# Changing a minibinder against the ascorbate-specific PTS system EIIB component

The target is the ascorbate-specific PTS system EIIB component.

Target sequence: MKKVLIVCGNGLGSSFIVEMNVKKILAEMNKEAEVAHTDLTSAKSETADLILSANDIAEHLVGHSAKVVGLSNLLDNNKIKEILAEHI

Starting binder sequence: SMEMRFERLLQKYRHNERAVRIGYRNFRLFLQMLKNSEDMGEAEREDMFQEFMAKLDRHLARQ

Modelled complex:
């Protein structure tokens, strides 16, 4: 099963909202994936198939084994759907 | 209302300025997520709100 990792930065809890949204979108697409969220420091050592993050955070994950996709709006459902369809 | 229930939760943290700021920021984002989800019924909205509140409470407790 593929894994989507949400990295929203600073660890203030906003990432769980994006995680909830991504799970909803995957269910609408009838796709199965593990979805989790973490901070940037932990993300550097955590494995995943796809990382979704803000653009400035994605810059710090260059070289990660996961496909890293930066977004300007982590609640842009249409963009998230496109990314998930391509990589999940 | 969701606003009243959210404010009730925040009362637990009223003396912690950081927790209060985080709470309002996250509630604003949650409402935006619901607004972006046009096909969500009332039962699903309530389920997501309950999940949000539980996760927020745990997060604020660590601040």
């Amino acid at each position: 099963m593929k894994k989507v990792l949400i990295v929203c930065g600073n660890g203030l809890g906003s990432s769980f909202i994006v995680e909830m949204n991504v799970k909803k979108i995957l269910a609408e697409m009838n796709k199965e994936a593990e979805v989790a969220h973490t901070d940037l420091t932990s993300a550097k050592s955590e494995t995943a198939d796809l990382i979704l993050s803000a653009n400035d955070i994605a810059e710090h994950l260059v070289g990660h084994s996961a496909k890293v996709v930066g977004l300007s709006n982590l609640l842009d459902n249409n963009k998230i759907k496109e990314i998930l369809a391509e990589h999940i | 209302s969701m606003e009243m229930r959210f404010e009730r939760l925040l009362q637990k943290y009223r003396h912690n300025e950081r927790a209060v700021r985080i709470g309002y920021r996250n509630f604003r984002l949650f409402l935006q997520m619901l607004k972006n989800s046009e096909d969500m019924g009332e039962a699903e909205r309530e389920d997501m709100f309950q999940e949000f509140m539980a996760k927020l409470d745990r997060h604020l407790a660590r601040q």

All structures and outcomes described here are computed predictions, and none has been measured in an experiment.

## Round 1: K55->M

With K55->M installed, the design is predicted to be a superior binder. On binder helix 3, K55 lies against target F16 but brings its positive charge close to target K23. Methionine keeps the F16 contact and adds target M20, so the gain probably reflects less charge repulsion and more nonpolar contact.

Elsewhere, binder F30 now meets target M20, and target K24 trades its salt bridge with binder E44 for a hydrogen bond with binder S37. This design becomes the parent sequence, on which the next change is made.

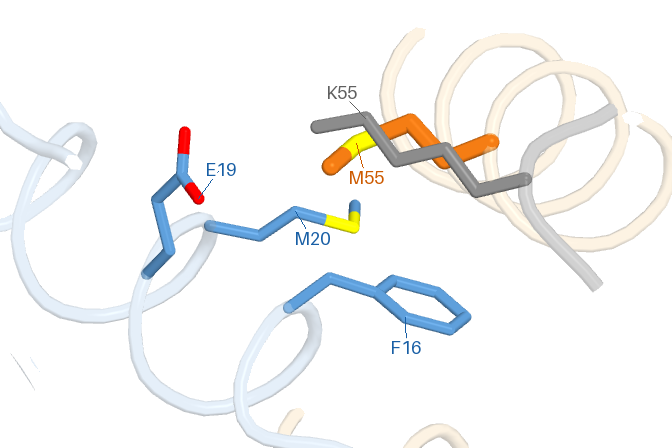
K55->M with target F16, E19 and M20, showing the old side chain in gray, the new one in orange and target residues in blue. These views use one predicted model apiece and draw its polar contacts as dashes; the text goes by what most predictions agree on, which may be fewer bonds.

## Round 2: I22->L

With I22->L, predicted binding holds steady. At this position on binder helix 2, isoleucine and leucine both rest against target L12. They have the same size and differ in branching, a distinction that seems to matter little here. The parent sequence keeps I22.

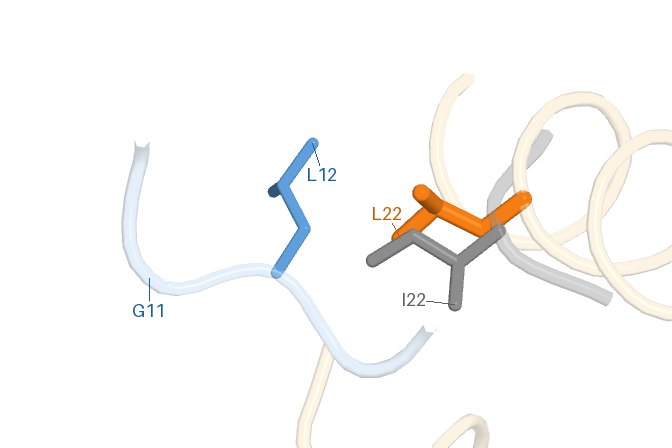
I22->L beside target G11 and L12.

## Round 3: M40->V

Relative to the parent sequence, M40->V greatly weakens the modelled association with the target. M40 reaches from a binder loop to target K24, whereas the shorter valine makes no lasting contact. Binder S37 also loses its hydrogen bond to that lysine, and binder R25 parts from target L12. A lysine offers a long hydrocarbon stem as well as a charge, and methionine may have the length needed to lie against it. M40 stays.

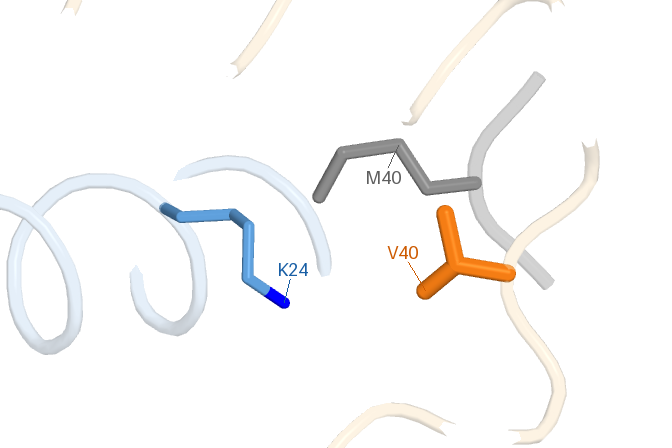
M40->V with target K24.

## Round 4: N26->L

Following N26->L, the complex is predicted to be more stable. In the parent sequence, N26 on binder helix 2 sits against target F16 and I17. Leucine retains these neighbors and also touches target G13 and S14, although binder L56 eases away from target F16. A hydrocarbon side chain plausibly suits this nonpolar patch better than an amide, which is costly to shield from water. L26 joins the parent sequence.

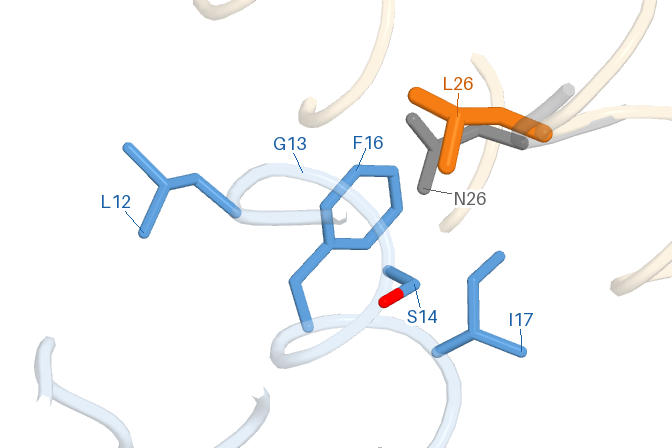
N26->L among target L12, G13, S14, F16 and I17.

## Round 5: F30->W

With F30->W in place, the design is expected to be an inferior binder. F30 on binder helix 2 leans against target M20. Tryptophan, though larger, only grazes target I17 and M20, and binder M33 loses its own contact with M20. The bigger ring may fit poorly enough to disturb its neighbor. The change is dropped.

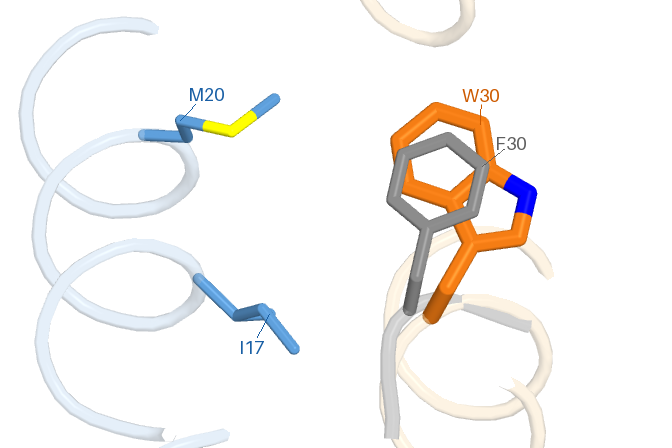
F30->W near target I17 and M20.

## Round 6: N36->Q

With N36->Q, computed binding weakens. N36 on binder helix 2 forms a hydrogen bond to the backbone of target L75, while its own backbone bonds to target N77. Glutamine bonds to N77 but loses the link to L75. Hydrogen bonds depend on distance and angle, so an extra methylene probably carries the amide out of position. The parent sequence retains N36.

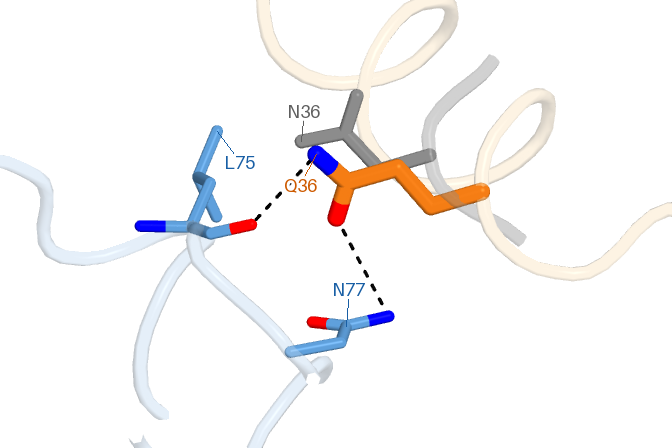
N36->Q with target L75 and N77.

## Round 7: M55->L

Compared with the parent sequence, M55->L leaves the predicted association essentially unaltered. Leucine on binder helix 3 touches target F16 and M20, just as methionine does. Together with round 1, this suggests that an uncharged, nonpolar side chain matters more here than its exact shape. M55 is kept.

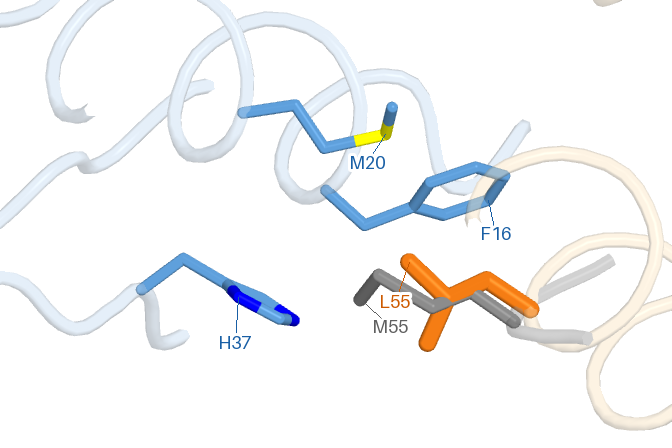
M55->L with target F16, M20 and H37.

## Round 8: L56->D

Following L56->D, the modelled complex is far less stable. L56 on binder helix 3 only brushes target F16, yet with aspartate the binder can no longer be placed reliably on the target. So slight a contact does not explain so large a loss. A charge beside the nonpolar patch may be costly, or aspartate, a poor helix former, may unsettle the binder itself. L56 remains.

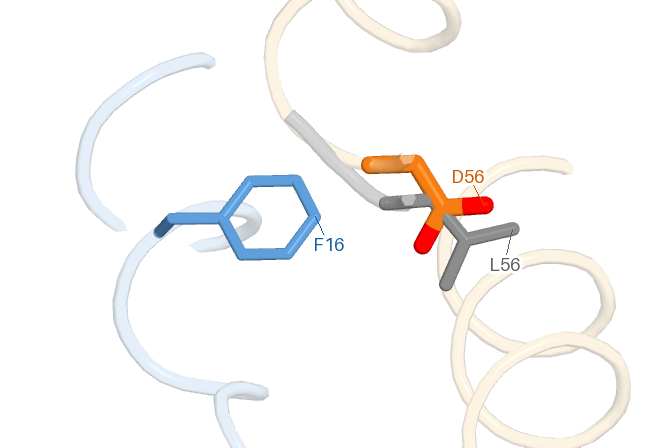
L56->D near target F16.

## Round 9: F52->Y

With F52->Y installed, the design is predicted to be a far inferior binder. F52 on binder helix 3 nestles against target F16, I17 and M20. The tyrosine variant yields no trustworthy bound arrangement, so there are no new contacts to compare. Tyrosine adds only a hydroxyl group, which presumably finds too little room or no hydrogen-bond partner in these nonpolar surroundings. The parent sequence keeps F52.

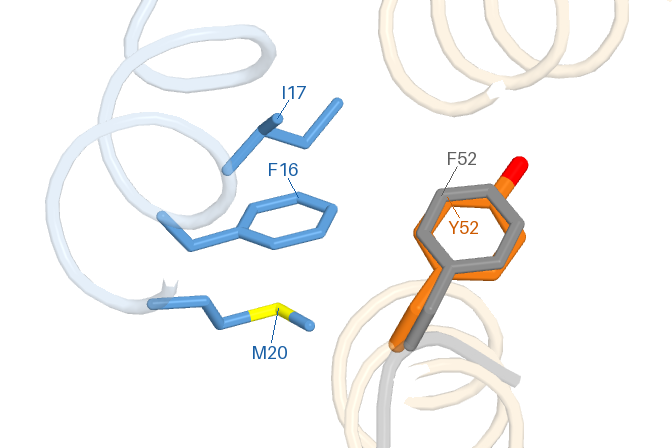
F52->Y with target F16, I17 and M20.

## Round 10: M33->L

With M33->L, binding is expected to weaken. From binder helix 2, M33 spans target I17, M20, N21 and L75. Leucine holds on to M20 and N21 but gives up I17 and L75. The flexible, unbranched methionine seems better able to bridge the target's helix and the loop carrying L75. M33 stays.

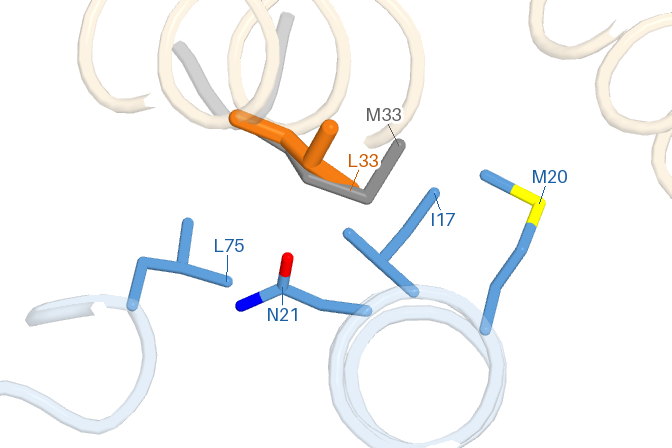
M33->L among target I17, M20, N21 and L75.

## Round 11: E51->W

Relative to the parent sequence, E51->W sharply weakens the computed association. E51 on binder helix 3 lies alongside target M20. Tryptophan instead meets target K23, K24 and A27, and the whole binder shifts. Binder L26 loses target S14, while binder M33 loses target N21 and L75. The bulky ring appears to gain its new contacts at the expense of the seating of helix 2. The change is discarded.

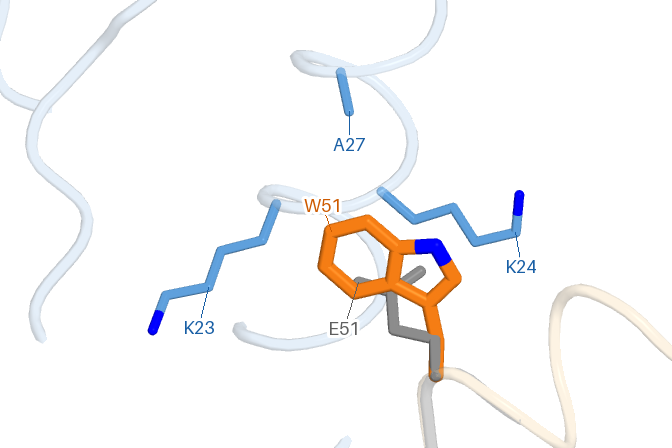
E51->W with target K23, K24 and A27, the old binder laid onto the new pose.

## Round 12: F52->M

After F52->M, the complex is predicted to be less stable. Where the phenyl ring on binder helix 3 touches target F16, I17 and M20, methionine reaches only M20. Binder L29 gains contact with target I17 and L75, and binder F30 with target I17, but these do not make up the difference. Read with round 9, the result suggests that this site prefers a broad ring with no polar tip. F52 is retained.

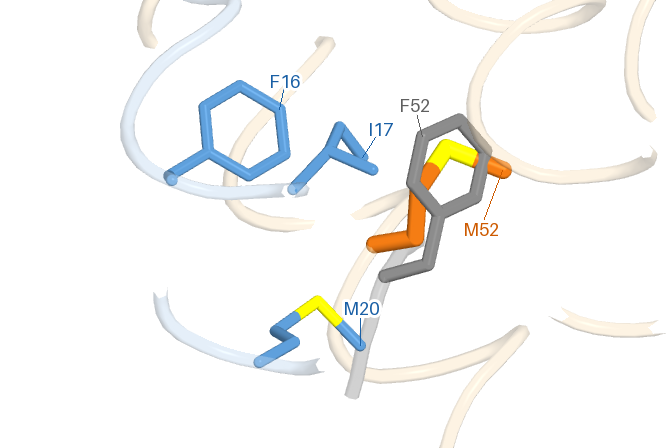
F52->M with target F16, I17 and M20.

## Round 13: M48->L

With M48->L in place, the design is expected to be a much poorer binder. M48 on binder helix 3 touches both target M20 and K24, while leucine touches only M20. As in round 3, a shorter, branched replacement for methionine loses target K24. Reach may therefore be important, though this lost contact may not account for the whole drop. The parent sequence keeps M48.

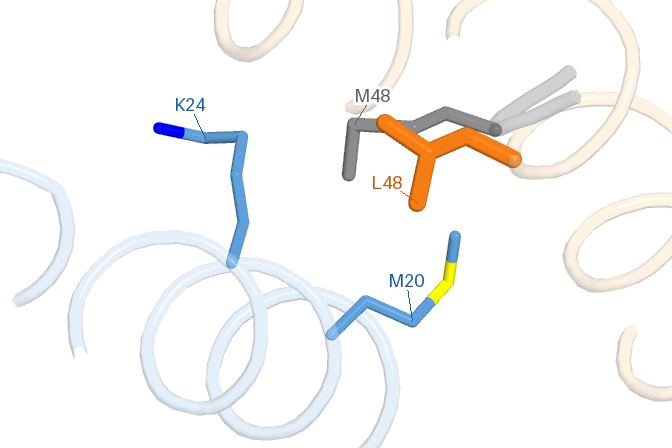
M48->L beside target M20 and K24.

## Round 14: L29->E

With L29->E, predicted binding weakens severely. L29 on binder helix 2 makes only glancing contact with target S14, I17 and L75. With glutamate, the prediction settles on no dependable binding mode. A likely reason is that the carboxylate would have to shed water to face target I17 and L75, neither of which can offset its charge. The change is not carried forward.

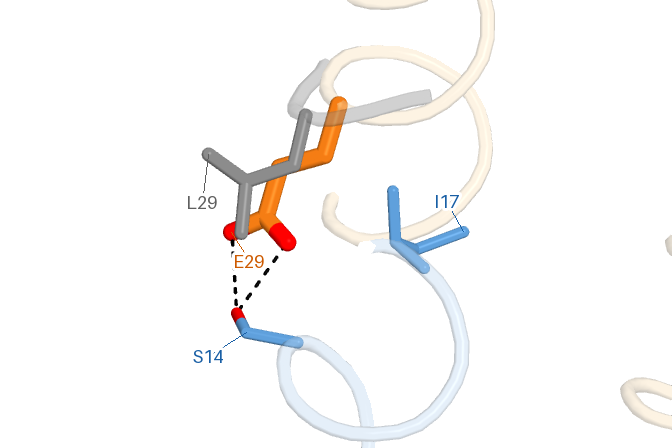
L29->E near target S14 and I17.

## Round 15: R25->T

Against the parent sequence, R25->T makes no appreciable difference to the modelled association. R25 on binder helix 2 just skims target L12, and threonine has no persistent contact with the target. Both length and charge can go without evident cost, which suggests that the arginine contributes little to the interface. With nothing gained, R25 stays.

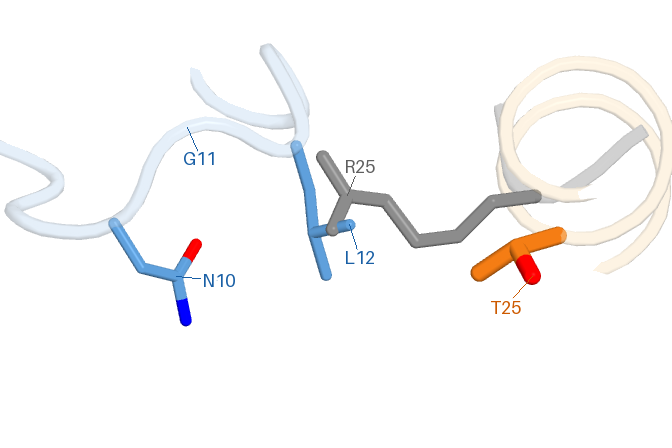
R25->T with target N10, G11 and L12.

## Round 16: S37->N

Following S37->N, the computed complex is more stable. S37, in the binder's loop, forms a hydrogen bond with target K24. Asparagine bonds instead to target N21 and N77, while binder M33 loses contact with target M20. The amide reaches farther than serine's hydroxyl and has separate donor and acceptor groups, which probably lets it link polar residues on the target's helix and loop. N37 enters the parent sequence.

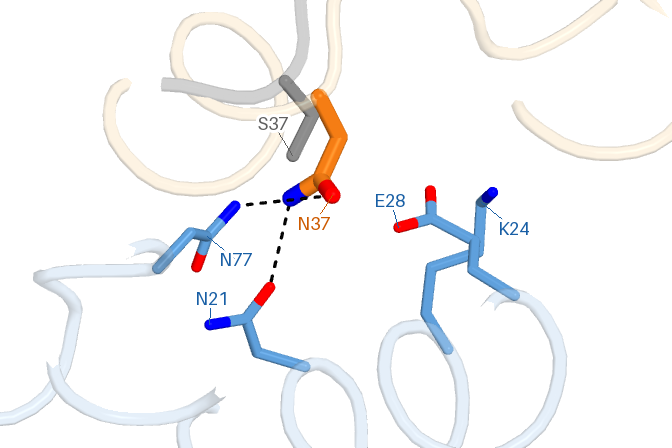
S37->N among target N21, K24, E28 and N77.

## Round 17: L56->V

With L56->V installed, the design is predicted to be an equivalent binder. Valine gives up the faint contact that L56 on binder helix 3 has with target F16. Binder L26 picks up target G13, and binder H59 loses its hydrogen bond to the backbone of target L12. Since the F16 contact seems dispensable, the loss in round 8 more likely stems from aspartate itself than from removing leucine. The parent sequence keeps L56.

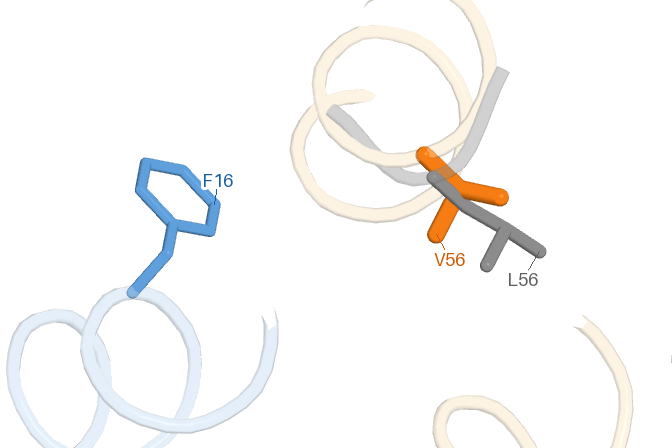
L56->V near target F16.

## Round 18: L29->Y

With L29->Y, predicted binding improves. In the current parent sequence, L29 on binder helix 2 rests against target I17 and L75. Tyrosine keeps both and extends to target S14 and V18. Unlike the glutamate of round 14, it offers a large, uncharged surface, which probably fills the space between the target's helix and loop more fully than leucine. Y29 is carried forward.

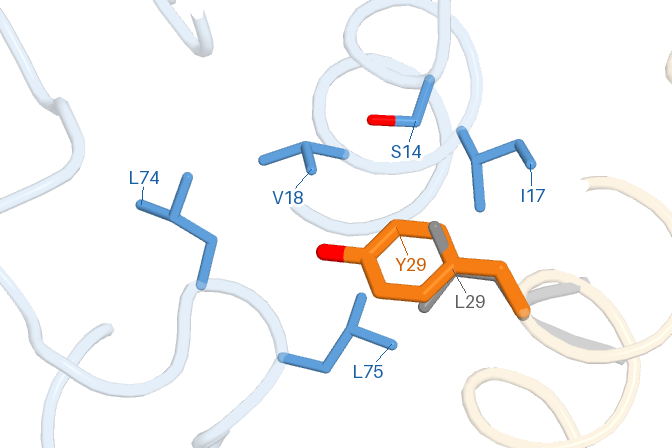
L29->Y among target S14, I17, V18, L74 and L75.

## The resulting design

The best design overall carries N26->L + L29->Y + S37->N + K55->M. It is predicted to bind far better than the starting sequence, and its interface is modelled with confidence.

Final binder sequence: SMEMRFERLLQKYRHNERAVRIGYRLFRYFLQMLKNNEDMGEAEREDMFQEFMAMLDRHLARQ

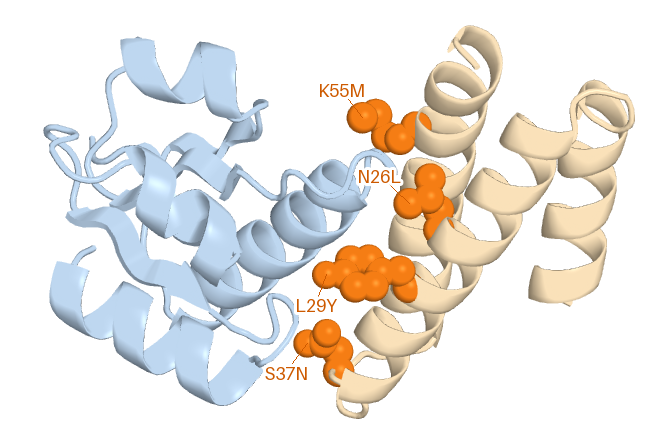
The whole final complex, with the target in pale blue, the binder in pale orange and the side chains that differ from the start as orange spheres.

## What this target wants from a binder

The predictions favor uncharged, largely nonpolar cover over target F16, I17, V18, M20 and L75. On binder helix 2, that means leucine at 26, tyrosine at 29 and a flexible methionine at 33. On helix 3, it means phenylalanine at 52 and either methionine or leucine at 55. Methionine is also strongly preferred to the branched residues tried at binder positions 40 and 48, near target K24.

Beside this patch, the predictions favor short amides. Binder N36 bonds to the backbone of target L75, and in the final complex binder N37 bonds to target N21, K24 and N77. Binder positions 22, 25 and 56 have some latitude, accepting leucine, threonine and valine respectively.

The predictions argue against acidic residues at binder positions 29 and 56, lysine at 55, tryptophan at 30 or 51, and a longer amide at 36. At binder position 52, they favor leaving the phenyl ring as it is: replacing it with methionine has a clear cost, and adding a hydroxyl has a large one.